# A nanobody against a DUF493 domain-containing protein

The site on this DUF493 domain-containing protein from Flavobacteriales posed a mixed chemical problem: nonpolar side chains on strands and helices lay among lysines, serines and exposed backbone groups. A binder had to cover the former without stranding the latter.

Target sequence: MKKSSLKDFEKLRNDLEKYQEWPSDYIFKFIIDNNHNKKEELLSKFDLTLCRLSTKESSNKKYVSITLIKHMIGPKEVIDKYLEVSKIDGIISL

Starting nanobody: QVQLQESGGGLVQAGGSLRLSCAASGSTSSIAAMGWYRQAPGKEREQVAGINDYGLTNYADSVKGRFTISRDNDTVYLQMNSLKPEDTAVYYCAAFVIGPEGSNDFPAYWGQGTQVTVSS

Computed backbone of the complex, before any changes:
């Protein structure tokens, strides 16, 4: 399980190391069900005083897109955040 | 424009397995993630599983440990094991595209759906 998860991020790690300077702002984008508890669960993973947050509902209002921009030290911090949020039921990380 | 074609649905006994496939065609380079959703009669459509360009997978709690999503180029698969009658639904493939922040179309594309029926 853990080794498989690390392999799942190899492409992302390589791209982050190759195409971005660090530290820098990173843009996270997620799709979740339009559900108050689910939104709060996701946002609780972030210190919102350190993020720029925007949200948008899908046209049928069943889903919400959440964008968070946060200053990140390096690729490891980004990948750790993706691992943390991936446990949220039904989340899509873009 | 992206077109999604599902296959692999059918009738199976409880405890059995099915493998769904979804082939994407058209402007597929714009796809950021693909996933499977399902809708049982009288219920709202719900997310089952998703996978993005980096291979990050996500699952609904109801299917964790039983279903596995995987991707090979522009084809996404859903391996469904230990099927239960409550998994009976129409399964839809969906695609998410990279778009302007003002876009409200997500998922941006849906397949036609494939029926999965699990008998007890």

All structures and binding outcomes were computed, and none came from experiment. Numbering runs sequentially along each chain, without an antibody scheme. Each mutant was made from, and compared with, the best design so far, called the template.

## 1. Binder position 102

In this model, glutamine in place of Gly102 left binding about the same. Glycine had grazed target Lys56, and glutamine hydrogen-bonded to it through its backbone, which needs no particular side chain. The mutation was dropped.

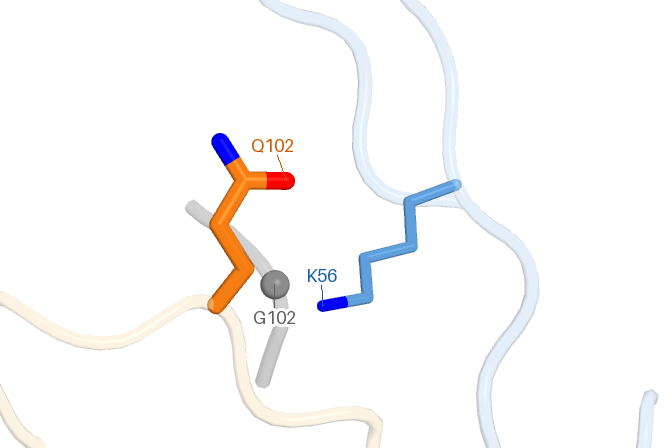
Glutamine in place of Gly102 near target Lys56, with old side chains gray, new ones orange and target residues blue. Throughout, dashed lines are the polar contacts of just the one model drawn; the text goes by what most predictions agree on, which may be fewer bonds.

## 2. Binder position 104

Tryptophan in place of Asn104 tended to worsen predicted binding. Asparagine had packed against target Lys56, Ser58 and Ser59, with a backbone hydrogen bond to Ser59. Tryptophan reached only Lys56 and Ser65, and binder Phe106 lost three target partners, suggesting that the bulky ring disturbed the loop.

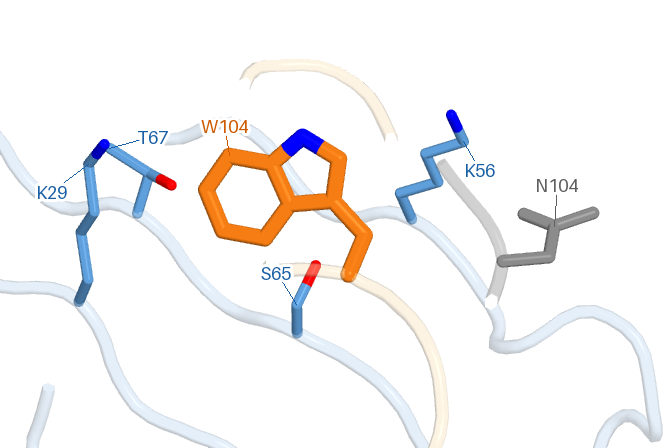
Tryptophan in place of Asn104 near target Lys56 and Ser65, with the old binder overlaid on the new pose.

## 3. Binder positions 56, 57, 102 and 104

Isoleucines in place of Leu56 and Thr57, valine in place of Gly102 and proline in place of Asn104 gave tighter computed binding. Ile56 kept leucine's packing on target Phe9 and Tyr82 and added Ser93, while Ile57 only brushed the target. Val102 and Pro104 made no lasting contact, but binder Asp105 gained a hydrogen bond to the target Ser59 backbone. No single mutation could be credited, and all four entered the template.

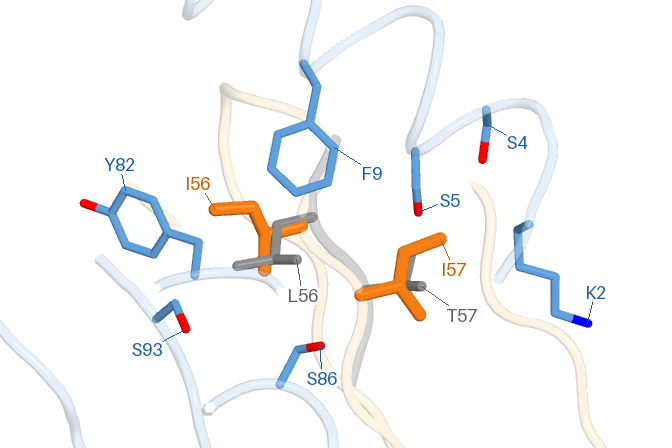
Isoleucines in place of Leu56 and Thr57, with target Phe9, Tyr82 and Ser93.

## 4. Binder positions 50, 53, 56 and 57

Introducing arginine in place of Gly50, serine in place of Asp53, valine in place of Ile56 and glutamine in place of Ile57 brought a steep predicted decline in binding. No reliable pose emerged. Gly50 had lain just against target Ile92, where arginine may not have fitted.

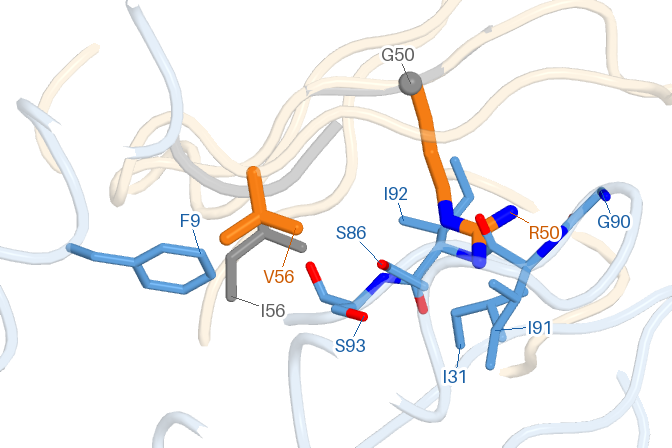
Valine in place of Ile56 and arginine in place of Gly50, overlaid on the template's pose near target Phe9 and Ile92.

## 5. Binder positions 54, 55, 103 and 105

With histidines in place of Tyr54 and Gly55, tryptophan in place of Ser103 and serine in place of Asp105, modelled binding fell far below the template's. His54 still packed on target Leu12, and Trp103 reached target Ser54 and Thr67. Ser105, however, lacked aspartate's hydrogen bonds to target Ser59, one possible cost.

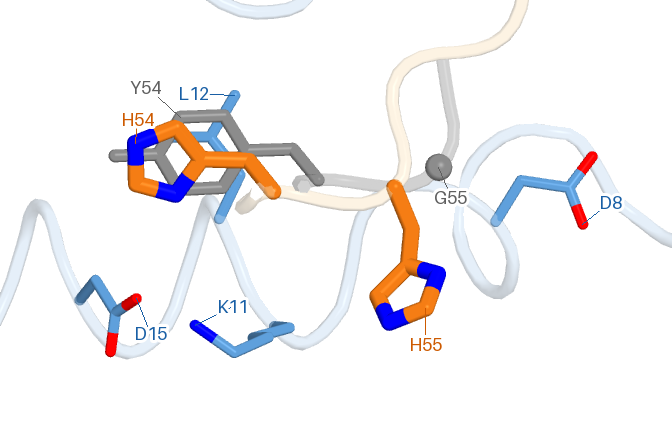
Histidines in place of Tyr54 and Gly55, with target Asp8, Lys11, Leu12 and Asp15.

## 6. Binder positions 105 and 106

The mutant with serine in place of Asp105 and valine in place of Phe106 showed a large loss in predicted affinity. Phenylalanine had spanned target Ile31, Glu57, Ser58 and Tyr63 through Ser65, whereas valine, probably too small, only skimmed Ser58 and Tyr63. Ser105 bonded to the target Ser58 backbone instead of Ser59. Binder Tyr37 and Pro107 also lost target Tyr63.

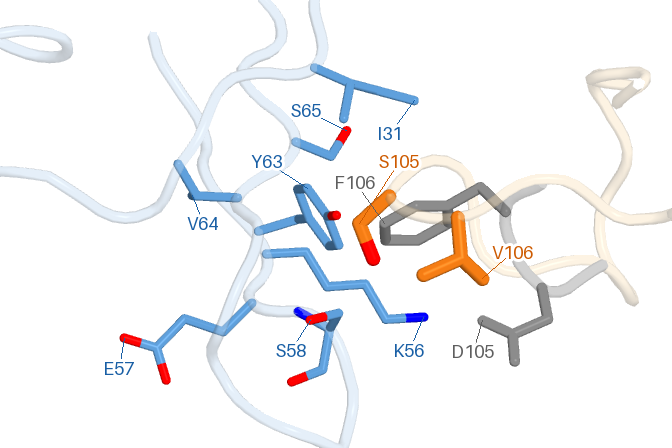
Serine in place of Asp105 and valine in place of Phe106 near target Ile31, Ser58 and Tyr63, with the old binder overlaid on the new pose.

## 7. Binder positions 55, 57, 58 and 106

In this model, methionine in place of Gly55, glutamine in place of Ile57, histidine in place of Asn58 and alanine in place of Phe106 left the binder much worse at binding. His58 packed more widely than asparagine and hydrogen-bonded to target Ser93. Ala106 kept only target Tyr63, so the missing ring plausibly outweighed those gains.

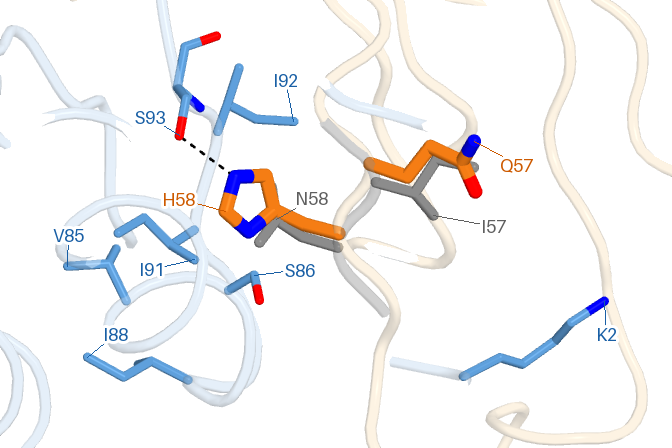
Histidine in place of Asn58 and glutamine in place of Ile57, with target Ser86, Ile91 and Ser93.

## 8. Binder positions 33, 59, 96 and 105

Leucine in place of Ala33, tryptophan in place of Tyr59, valine in place of Phe96 and tyrosine in place of Asp105 worsened predicted binding severely. The complex could not be placed with confidence. The mutations removed both the Phe96 ring, which had covered target Ile31, Ile92 and Leu94, and the carboxylate beside target Ser59.

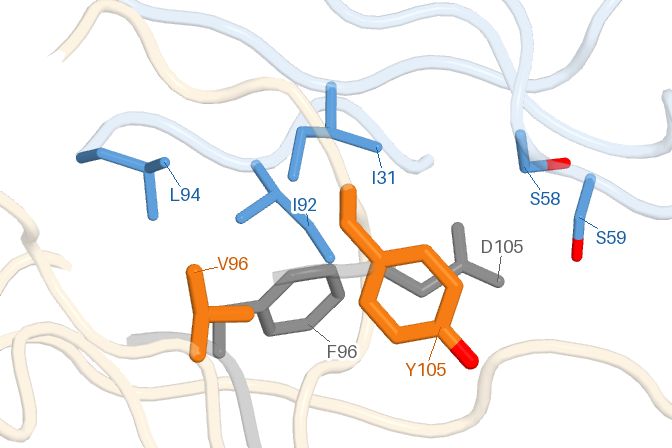
Tyrosine in place of Asp105 and valine in place of Phe96, with target Ile31, Ser59, Ile92 and Leu94.

## 9. Binder position 101

Computed binding was tighter with arginine in place of Glu101. Neither side chain touched the target consistently, so direct contact did not explain this. Elsewhere, binder Gln47 and Asn58 gained hydrogen bonds to the backbones of target Ile91 and Ser93, respectively, and binder Asn52 packed on target Leu94. This mutant became the template.

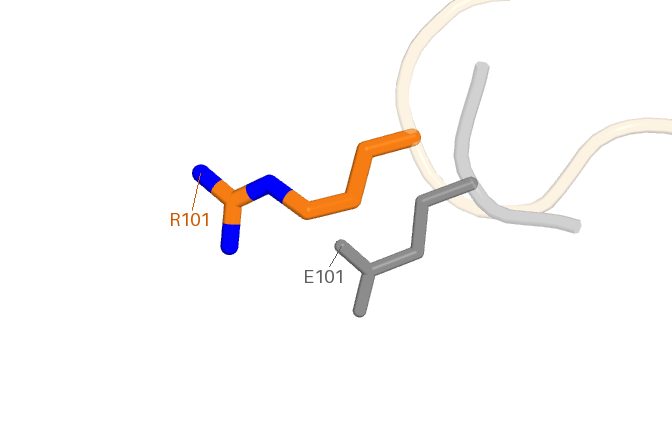
Arginine in place of Glu101, with no target residue close enough to draw.

## 10. Binder positions 50, 55, 59 and 98

Introducing glutamine in place of Gly50, serine in place of Gly55 and arginines in place of Tyr59 and Ile98 produced a sharp predicted decline, with no dependable pose. Ile98 had packed on target Leu94 and Gly50 had bordered target Ile92. Long polar side chains may have suited neither nonpolar neighbor.

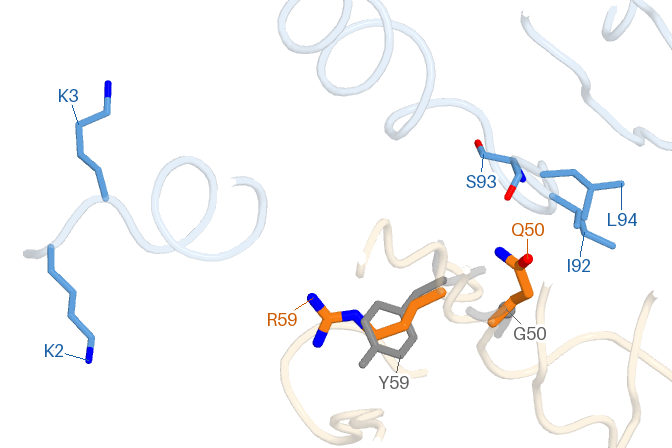
Arginine in place of Tyr59 and glutamine in place of Gly50, with target Lys2, Lys3 and Ile92.

## 11. Binder positions 57 and 96

With valine in place of Ile57 and isoleucine in place of Phe96, modelled binding dropped far below the template's, and the pose was uncertain. Ile57 had been peripheral, making Phe96 the likelier cause. A branched side chain may not have replaced its flat ring over target Ile31, Ile92 and Leu94.

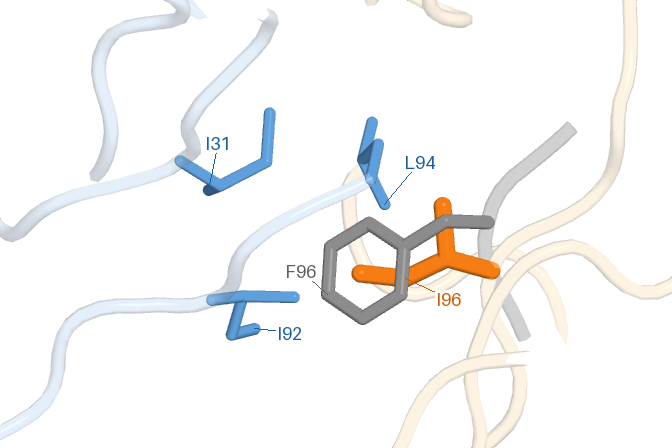
Isoleucine in place of Phe96, with target Ile31, Ile92 and Leu94.

## 12. Binder positions 57 and 98

The mutant with leucine in place of Ile57 and serine in place of Ile98 lost predicted affinity. Position 57 stayed marginal, while the small, polar Ser98 gave up packing on target Leu94, the more probable cost. Binder Gln47 and Asp105 also lost hydrogen bonds to the target backbone.

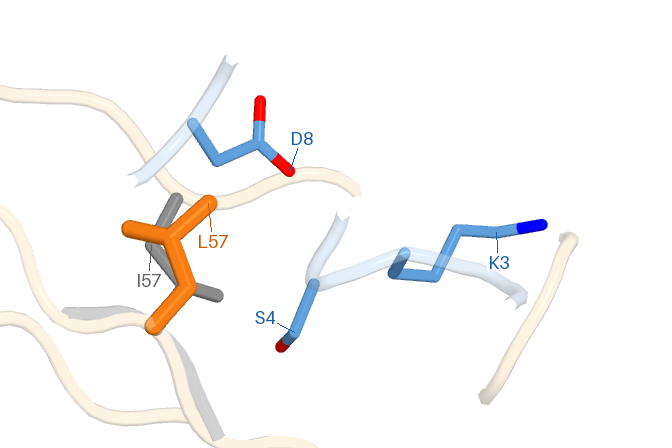
Leucine in place of Ile57, with target Lys3, Ser4 and Asp8.

## 13. Binder positions 56, 57, 100 and 102

In this model, leucine in place of Ile56, threonine in place of Ile57, glycine in place of Pro100 and leucine in place of Val102 left binding much weaker. Leu56 lost target Ser93, and the three contacts gained with Arg101 disappeared. Positions 100 and 102 made no lasting contact before or after, although glycine may have loosened the loop.

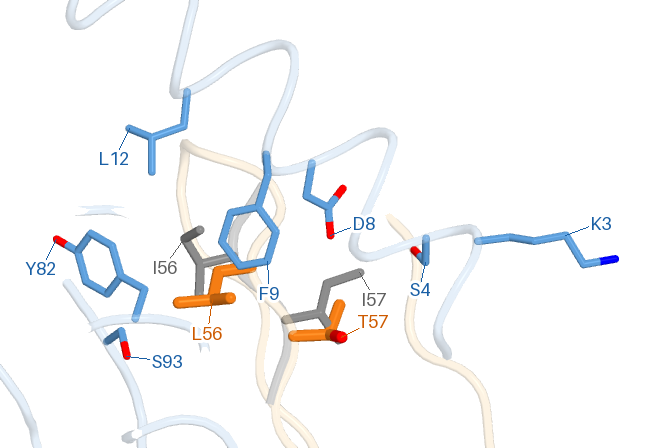
Leucine in place of Ile56 and threonine in place of Ile57, with target Phe9, Tyr82 and Ser93.

## 14. Binder positions 52, 57, 58 and 106

Threonine in place of Asn52, proline in place of Ile57, leucine in place of Asn58 and tryptophan in place of Phe106 greatly worsened predicted binding. No credible pose remained to assign a cause. Both asparagines had hydrogen-bonded to the target Ser93 backbone, which leucine's side chain cannot do, and tryptophan may have overfilled the phenylalanine site.

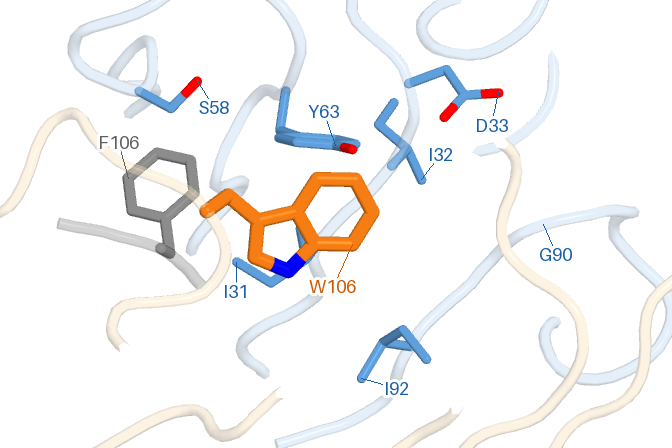
Tryptophan in place of Phe106, overlaid on the template's pose near target Ile31, Ser58 and Tyr63.

## 15. Binder positions 58 and 107

Serine in place of Asn58 and glutamate in place of Pro107 gave tighter computed binding. The shorter Ser58 hydrogen-bonded to the backbone of target Ile91 rather than Ser93, while Glu107 gave up proline's contact with target Tyr63. Binder Ala32, Tyr37 and Ile98 gained packing on target Leu94, Ile92 and Lys29, respectively. Although some other contacts lapsed, the interface may have settled more closely. Both mutations entered the template.

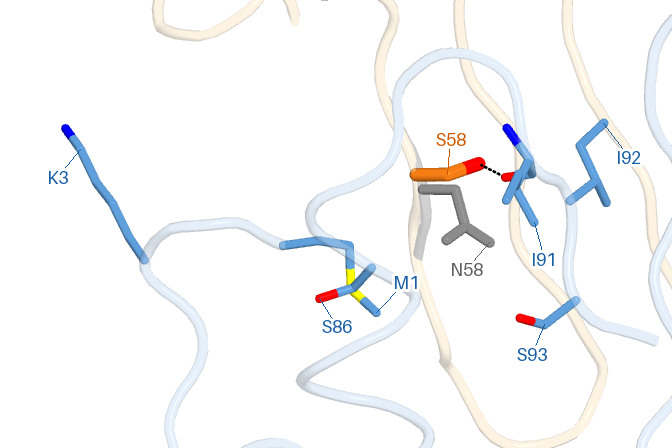
Serine in place of Asn58, with target Ser86, Ile91, Ile92 and Ser93.

## 16. Binder positions 50 and 54

Introducing proline in place of Gly50 and arginine in place of Tyr54 caused a large predicted decline in binding. Arg54 kept target Leu12 and added hydrogen bonds to Tyr26, Tyr82 and the Leu94 backbone. However, the pose shifted, and as Pro50 packed on target Ile92, binder Tyr37 and Gln47 lost it, suggesting crowding.

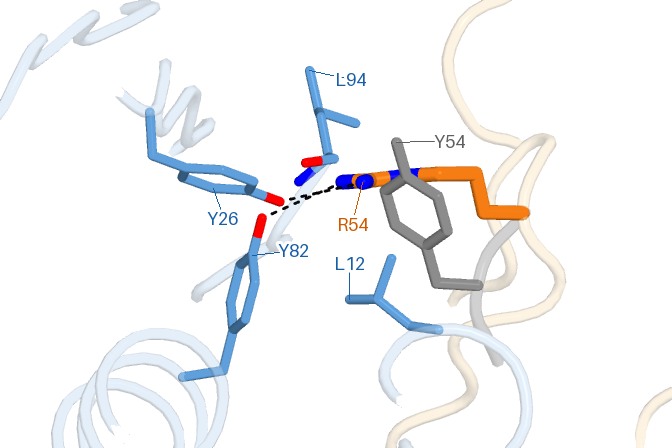
Arginine in place of Tyr54, with target Leu12, Tyr26, Tyr82 and Leu94.

## 17. Binder position 58

With valine in place of Ser58, modelled binding fell below the template's. Lacking a hydroxyl, valine lost the hydrogen bond to the target Ile91 backbone. Binder Tyr37 and Gln47 also released target Ile92, and binder Asp61 lost its bond to target Asp89. Serine therefore seemed to anchor this whole segment.

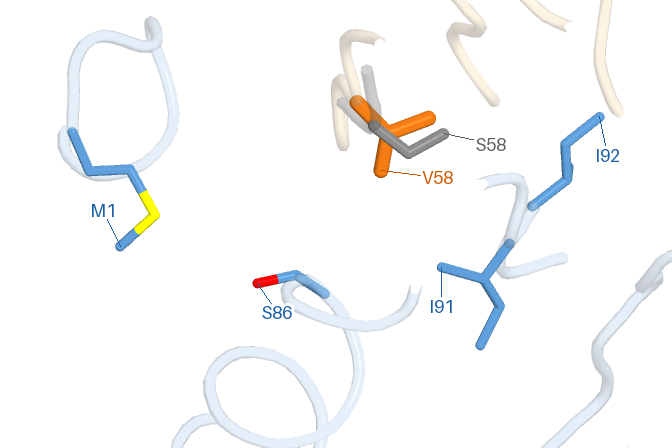
Valine in place of Ser58, with target Ser86, Ile91 and Ile92.

## 18. Binder positions 33 and 57

The mutant with leucine in place of Ala33 and aspartate in place of Ile57 lost much of its predicted affinity. Leu33 packed on target Ile92 and Leu94, which alanine had only grazed, and position 57 remained out of contact. Binder Tyr37, Asn52 and Ile56 each lost packing, so the added bulk may have wedged the surfaces apart.

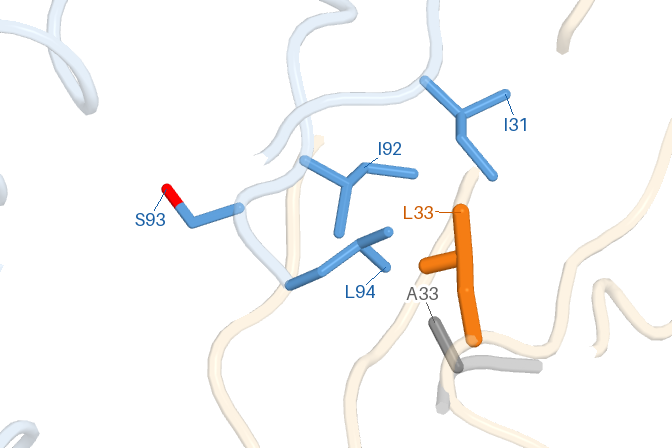
Leucine in place of Ala33, with target Ile31, Ile92, Ser93 and Leu94.

## 19. Binder positions 54, 56, 96 and 102

In this model, histidine in place of Tyr54, glutamine in place of Ile56, tyrosine in place of Phe96 and leucine in place of Val102 left binding far weaker. His54 and Tyr96 kept their predecessors' contacts, and Leu102 packed on target Ile27 and Ile69. Gln56 held target Phe9 but lost Tyr82 and Ser93, perhaps being too polar for this aromatic patch.

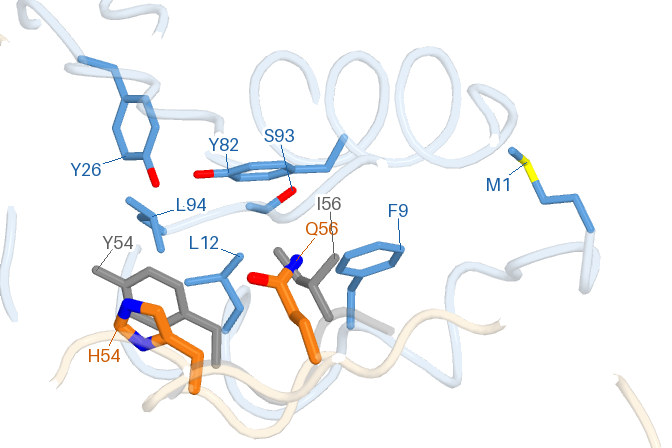
Glutamine in place of Ile56 and histidine in place of Tyr54, with target Phe9, Leu12 and Tyr82.

## The final design

Mutant 15 was the best overall, with a confidently modelled interface and predicted binding far better than the start's. It carried Ile56, Ile57, Ser58, Arg101, Val102, Pro104 and Glu107.

Final sequence: QVQLQESGGGLVQAGGSLRLSCAASGSTSSIAAMGWYRQAPGKEREQVAGINDYGIISYADSVKGRFTISRDNDTVYLQMNSLKPEDTAVYYCAAFVIGPRVSPDFEAYWGQGTQVTVSS

In its model, Arg101 did reach the target, packing on Ile27 and Lys29 and hydrogen-bonding to the Ile27 and Leu94 backbones. Binder Asp105 formed a salt bridge with target Lys56.

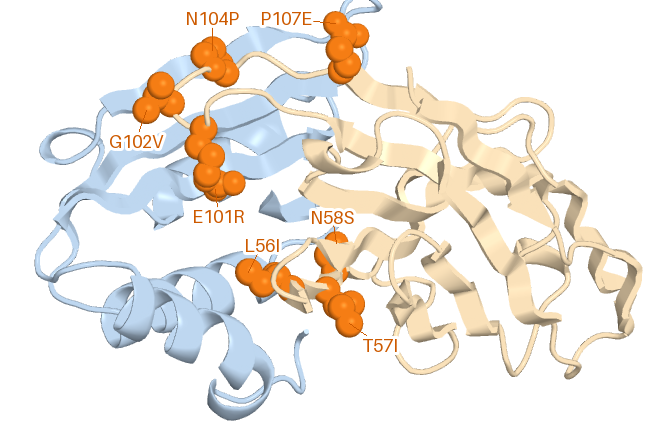
The final complex, with the target pale blue, the binder pale orange and side chains that differ from the start as orange spheres.

## What the target wants

The predictions favored phenylalanines at binder positions 96 and 106, covering target Ile31 and Ile92 on one hand and the region around Tyr63 on the other. They also favored isoleucine at 56 against target Phe9 and Tyr82, and a nonpolar side chain at 98. Most of this evidence came from combined mutations.

The target backbone from Ile91 to Ser93 was best served by compact hydrogen-bonding side chains, binder Asn52 and Ser58. In CDR3, arginine was preferred to glutamate at 101, and every mutant lacking Asp105 fared worse.

The models argued against valine at 58, tryptophan at 104, smaller residues at 96 or 106 and, less certainly, bulk at 33 or 50, beside target Ile92. New contacts tended not to pay when established ones were lost with them.